Target, a DUF3368 domain-containing protein (possibly a single domain of it) from an unclassified Haloarcula: MRNNELVVSDTSPLLNLALIDQLSLLKSQFSGITVPRQVWDELTDGEAGVDALRSLHDDEFLTITEVEQSHLFTEIFHELDLGETAAICHAIEHGADLILLDEKDGRQVARRHNLSERVSSGYCSAEPMLETLS

Starting binder, a 69-residue minibinder: MKKELKELLEKLEKRLDYLVEQGDDTPLSVIDLVEFLLERSSIDEEERKEFRQVVEELMEKYEEKMKQQ

The site on the target included a largely nonpolar helical patch (Pro13, Leu17, Leu19, Ile20, Leu25, Leu26), with Phe30 and Leu98 nearby. Its polar residues included Asn16, Asp21, Gln22, Gln29, Asp102, Glu103, Arg107 and Arg118. The binder met this surface with its first two helices. All structures and binding effects here were predicted by computation, and none is an experimental finding.

## Mutant 1: Leu37 to Tyr

Binder Leu37, in helix 2, lay against target Leu17, Leu25, Leu26 and Phe30 and made a backbone hydrogen bond to Gln29. The Tyr37 variant was predicted to be a far weaker binder than the starting design. It had no reliable docked position. The leucine probably fitted this nonpolar pocket too closely for a larger, hydroxyl-bearing ring to replace it.

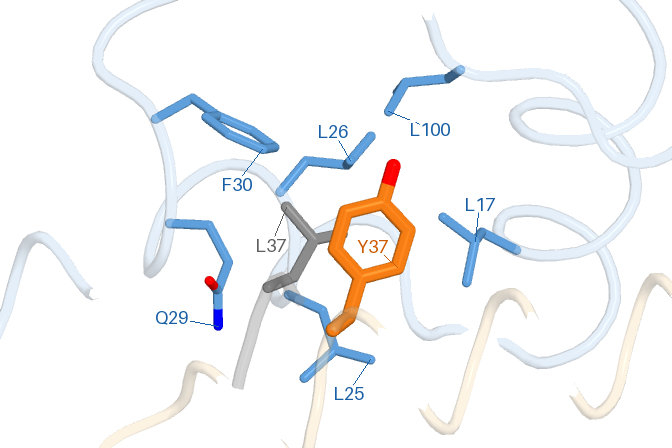
Leu37 to Tyr beside target Leu17, Leu25, Leu26 and Phe30, with the old side chain gray, the new one orange and target residues blue. In every panel, a dashed line is a polar contact in that particular model; only those that persist from model to model count as bonds in the text.

## Mutant 2: Leu38 to Ile

Binder Leu38, also in helix 2, rested on target Leu25. With isoleucine there, the modelled binding was tighter, and this mutant became the running best. Ile38 touched the same leucine, so the contacts did not explain the gain, though the branching may have fitted better.

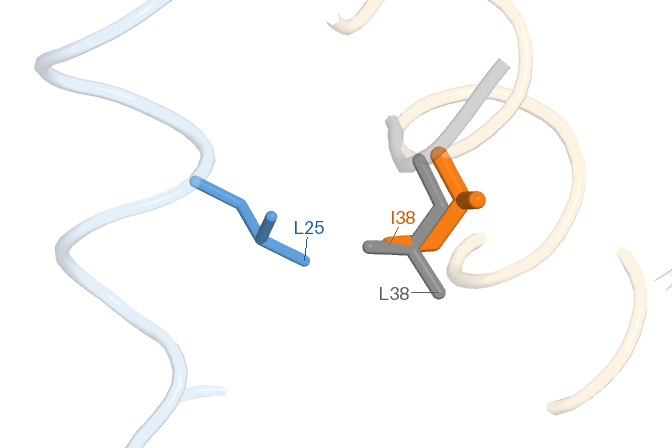
Leu38 to Ile beside target Leu25.

## Mutant 3: Ser29 to Glu

Binder Ser29, in helix 2, sat against target Asp102 and hydrogen-bonded to its backbone and to Arg107. The Glu29 mutant was predicted to underperform the running best by a wide margin. The glutamate only grazed both residues, although binder Phe36 gained contact with target Tyr123. A long acidic chain probably could not reproduce serine's short hydrogen bonds beside an aspartate.

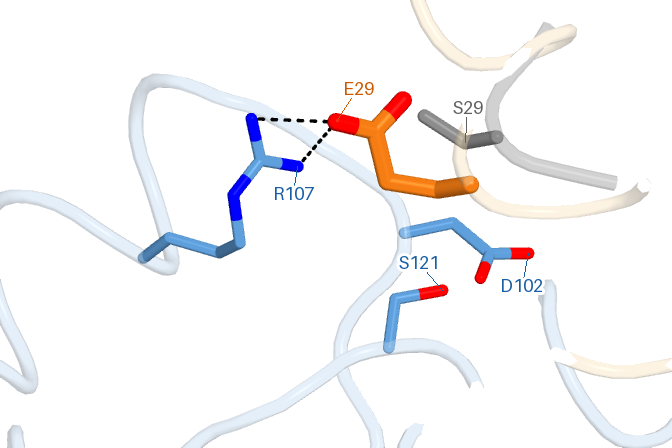
Ser29 to Glu near target Asp102, Arg107 and Ser121.

## Mutant 4: Leu33 to Val

Binder Leu33, midway along helix 2, contacted target Pro13 and Leu17. Carrying valine, the binder was expected to bind worse than the running best. Val33 lost both partners and met target Tyr123 instead, suggesting that it was too short to reach the nonpolar patch.

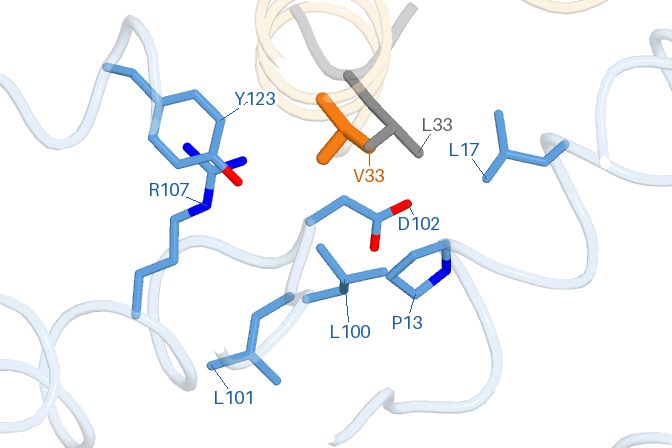
Leu33 to Val with target Pro13, Leu17 and Tyr123 among the surrounding residues.

## Mutant 5: Lys11 to Tyr

Binder Lys11, in helix 1, lay along target Ile20 and Asp21 and formed a salt bridge with the aspartate. The Tyr11 variant was a much weaker binder than the running best in the prediction. Only the Ile20 contact survived, and the binder shifted on the target. Lysine likely suited this spot by offering both a nonpolar stem and a charged tip.

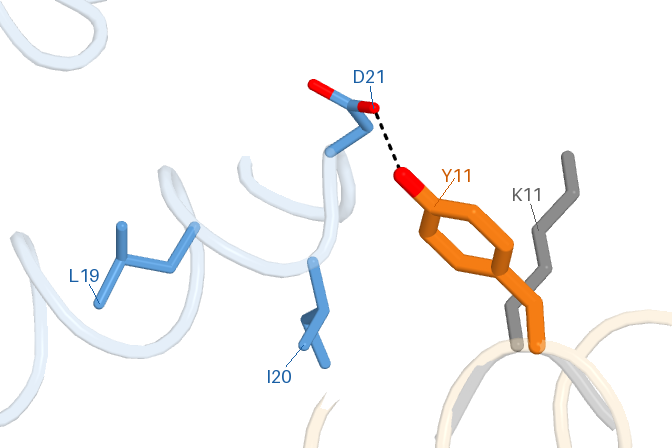
Lys11 to Tyr near target Leu19, Ile20 and Asp21, with the old binder overlaid on the new pose.

## Mutant 6: Ser29 to Asp

This change returned to the binder serine that hydrogen-bonded to target Arg107 and the Asp102 backbone. Predicted binding came out looser than for the running best. Asp29 stayed against Asp102 and formed a salt bridge with Arg107, but lost the backbone hydrogen bond. Both acids tried here gave up that bond and brought negative charge near Asp102, which may explain why both fell short.

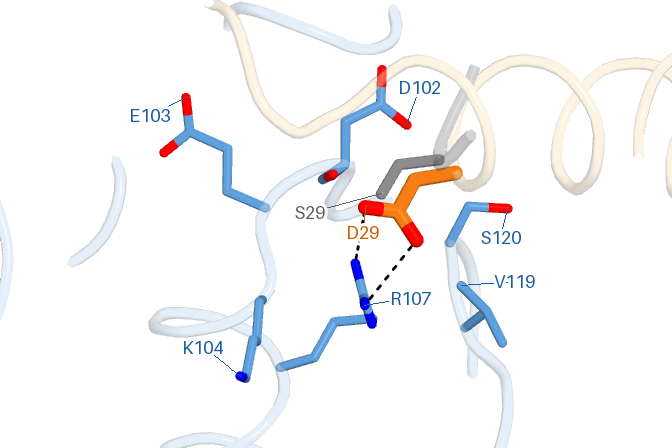
Ser29 to Asp near target Asp102, Glu103 and Arg107.

## Mutant 7: Val34 to Ala

Binder Val34, in helix 2, only brushed target Leu17 and Ile20. As modelled, the Ala34 mutant performed far below the running best. Alanine kept no lasting contact with the target. The loss was large for so light a touch, so valine may also have supported the binder's own helix packing.

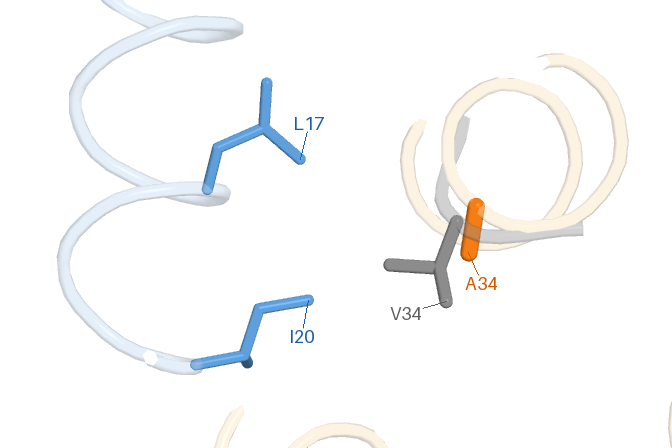
Val34 to Ala near target Leu17 and Ile20.

## Mutant 8: Ser41 to His

Binder Ser41, in the loop after helix 2, made glancing contact with target Gln29. With histidine, the binder was predicted to bind less well than the running best. His41 hydrogen-bonded to target Ser28, and binder Met59 gained contact with target Tyr123. These additions left the decline unexplained.

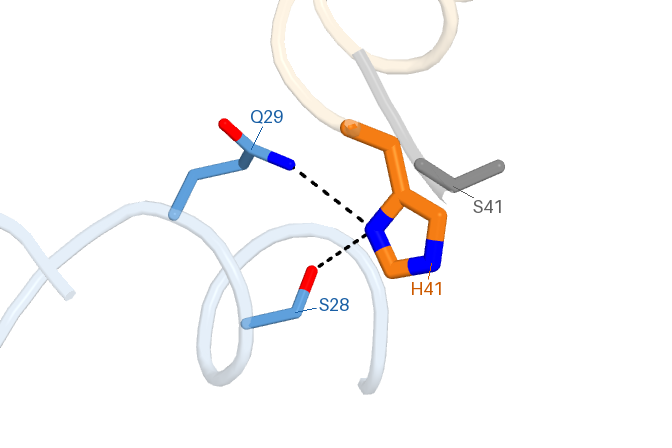
Ser41 to His near target Ser28 and Gln29.

## Mutant 9: Leu37 to Ala

Binder Leu37, seated among target Leu17, Leu25, Leu26 and Phe30, was cut back to a methyl group. The variant was computed to be a far weaker binder than the running best. As with tyrosine, no dependable binding pose emerged. Together the two mutants suggested an anchoring pocket that needed to be filled without crowding.

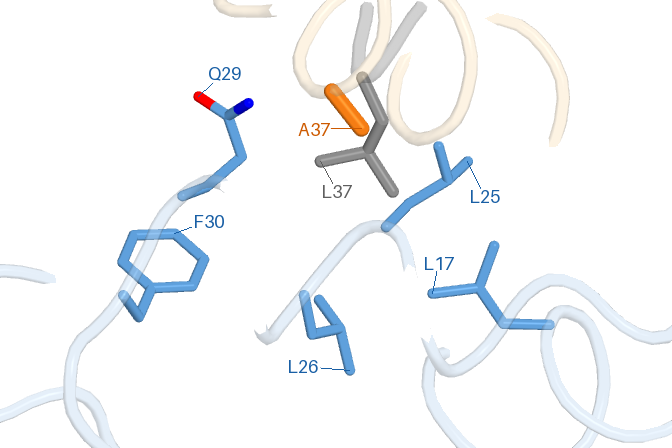
Leu37 to Ala beside target Leu17, Leu25, Leu26, Gln29 and Phe30.

## Mutant 10: Val34 to Asn

Binder Val34, at the fringe of target Leu17 and Ile20, was exchanged for a polar residue of similar size. The predicted result was much looser binding than the running best. Asn34 still skimmed both residues, but the binder moved. Binder Leu33, Phe36 and Leu37 lost target Pro13, Leu98 and Phe30 respectively, while Phe36 gained Arg118. Taken with the alanine result, this suggested that nonpolar bulk here helped seat helix 2.

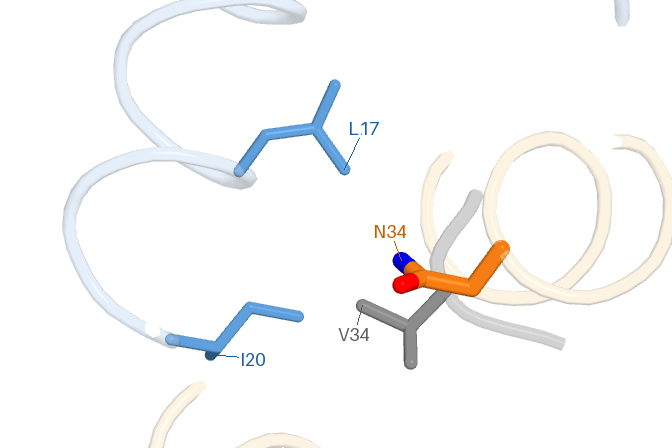
Val34 to Asn near target Leu17 and Ile20.

## Mutant 11: Arg40 to Met

Binder Arg40, at the end of helix 2, leaned on target Gln29 and Phe30 and hydrogen-bonded to Gln29. The Met40 mutant was predicted to underperform the running best. Methionine kept both packing contacts but lost the hydrogen bond, so arginine's polar head was probably contributing.

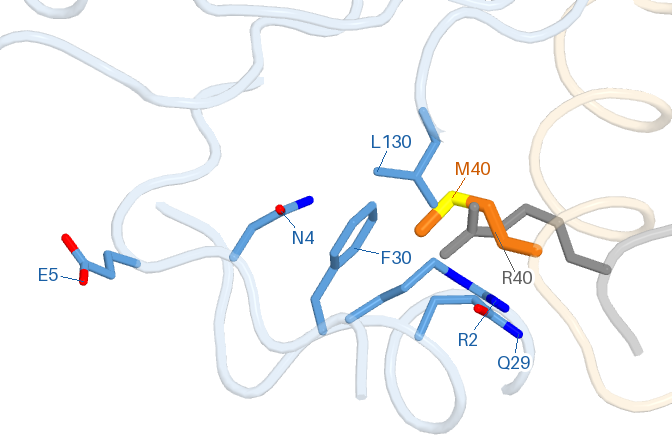
Arg40 to Met with target Glu5, Gln29 and Phe30 among the surrounding residues.

## Mutant 12: Leu12 to Phe

Binder Leu12, in helix 1, just reached target Ile20. Carrying phenylalanine, the binder was expected to bind far worse than the running best. Phe12 settled more fully on Ile20, and binder Arg40 gained a salt bridge with target Glu5. Neither accounted for the loss, though the ring may have crowded the binder's own helices.

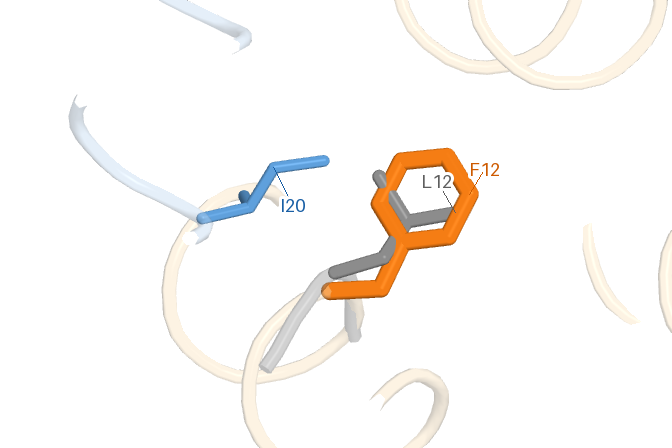
Leu12 to Phe near target Ile20, with the old binder overlaid on the new pose.

## Mutant 13: Leu8 to Tyr

Binder Leu8, early in helix 1, rested on target Gln22. The Tyr8 variant was modelled as a much weaker binder than the running best. Tyrosine kept that contact, and the salt bridge from binder Arg40 to target Glu5 appeared again. The contacts gave no clear cause, but the ring may have been too bulky.

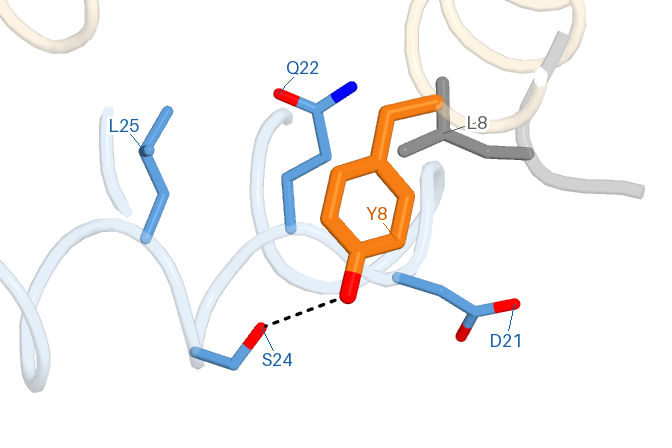
Leu8 to Tyr near target Asp21, Gln22, Ser24 and Leu25.

## Mutant 14: Arg48 to Lys

Binder Arg48, in helix 3, had no persistent contact with the target. With lysine, predicted binding was tighter than for the running best, and the change was carried forward alongside Ile38. Lys48 also stayed clear of the target, so any benefit was presumably indirect, perhaps through the binder's fold.

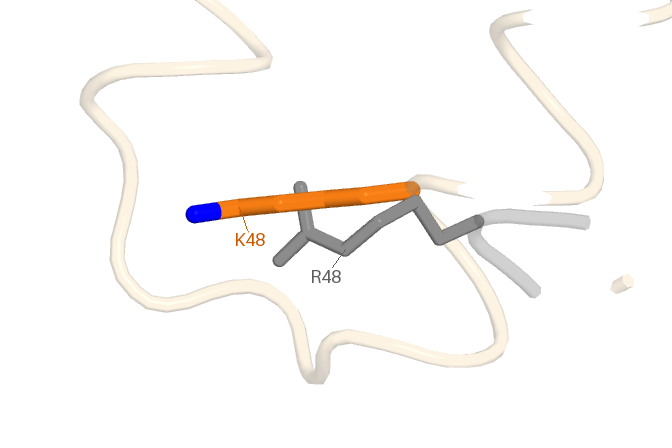
Arg48 to Lys, with no target residue close enough to be drawn.

## Mutant 15: Arg15 to Asn

Binder Arg15, in helix 1, stretched across target Leu19 and Ile20 and hydrogen-bonded to Asn16. The Asn15 mutant fell far behind the running best in predicted binding. It kept the hydrogen bond but lost both nonpolar contacts, and binder Lys11 no longer packed against target Asp21. Arginine's long stem therefore seemed important for covering this surface.

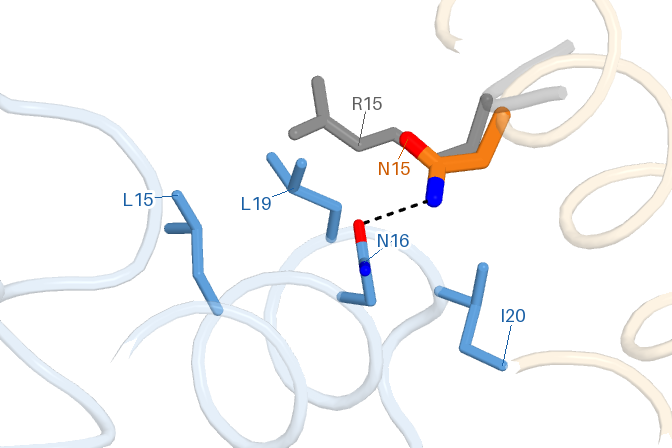
Arg15 to Asn near target Leu15, Asn16, Leu19 and Ile20.

## Mutant 16: Glu47 to Asp

Binder Glu47, in helix 3, lay away from the target. Carrying aspartate, the binder was predicted to bind like the running best, and the change was not kept. Asp47 retained the charge and likewise stayed off the interface, which probably explained the tolerance.

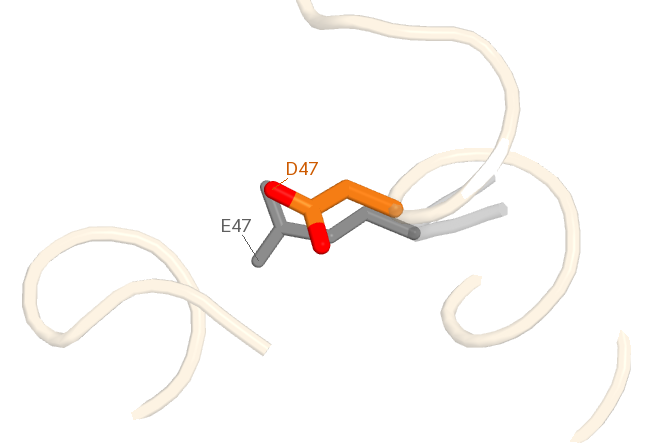
Glu47 to Asp, with no target residue close enough to be drawn.

## Mutant 17: Gln22 to Asn

Binder Gln22, in helix 1, made no regular contact with the target. The Asn22 variant was about equal to the running best in computed binding and was not adopted. The shorter amide found no target partner either, so it likely altered little.

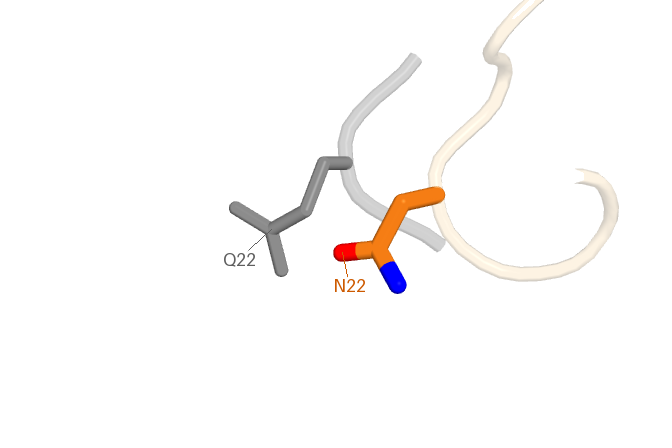
Binder Gln22 to Asn, with no target residue close enough to be drawn.

## The final design and what the target wants

The best design overall combined Leu38 to Ile with Arg48 to Lys and was predicted to bind far better than the start, with a confidently modelled interface.

Final sequence: MKKELKELLEKLEKRLDYLVEQGDDTPLSVIDLVEFLIERSSIDEEEKKEFRQVVEELMEKYEEKMKQQ

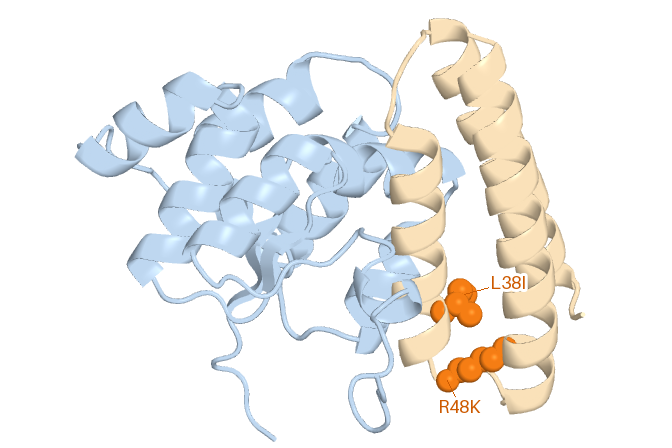
The final complex, with the target pale blue, the binder pale orange and the changed side chains, Ile38 and Lys48, as orange spheres.

The predictions favored a closely fitted aliphatic face on binder helix 2. Leu37 filled the pocket of target Leu17, Leu25, Leu26 and Phe30, Leu33 reached Pro13 and Leu17, Val34 supplied nonpolar bulk at the edge, and Ile38 rested on Leu25. Binder Thr26, Val30, Asp32 and Phe36 also contacted the target but were not varied.

Around that face, the predictions favored a small hydrogen-bonding serine at binder position 29, facing target Asp102 and Arg107, and long basic side chains at 11, 15 and 40. These three combined packing with polar bonds to target Asp21, Asn16 and Gln29 respectively. Away from the interface, lysine was preferred to arginine at 48 for unclear reasons.

The changes to avoid, by these predictions, were aromatic rings at binder positions 8, 11, 12, 37 and 41, shorter side chains at 15, 33, 34 and 37, a polar amide at 34, acids at 29, and loss of the polar head at 40. A new hydrogen bond or salt bridge was not enough by itself to improve predicted binding.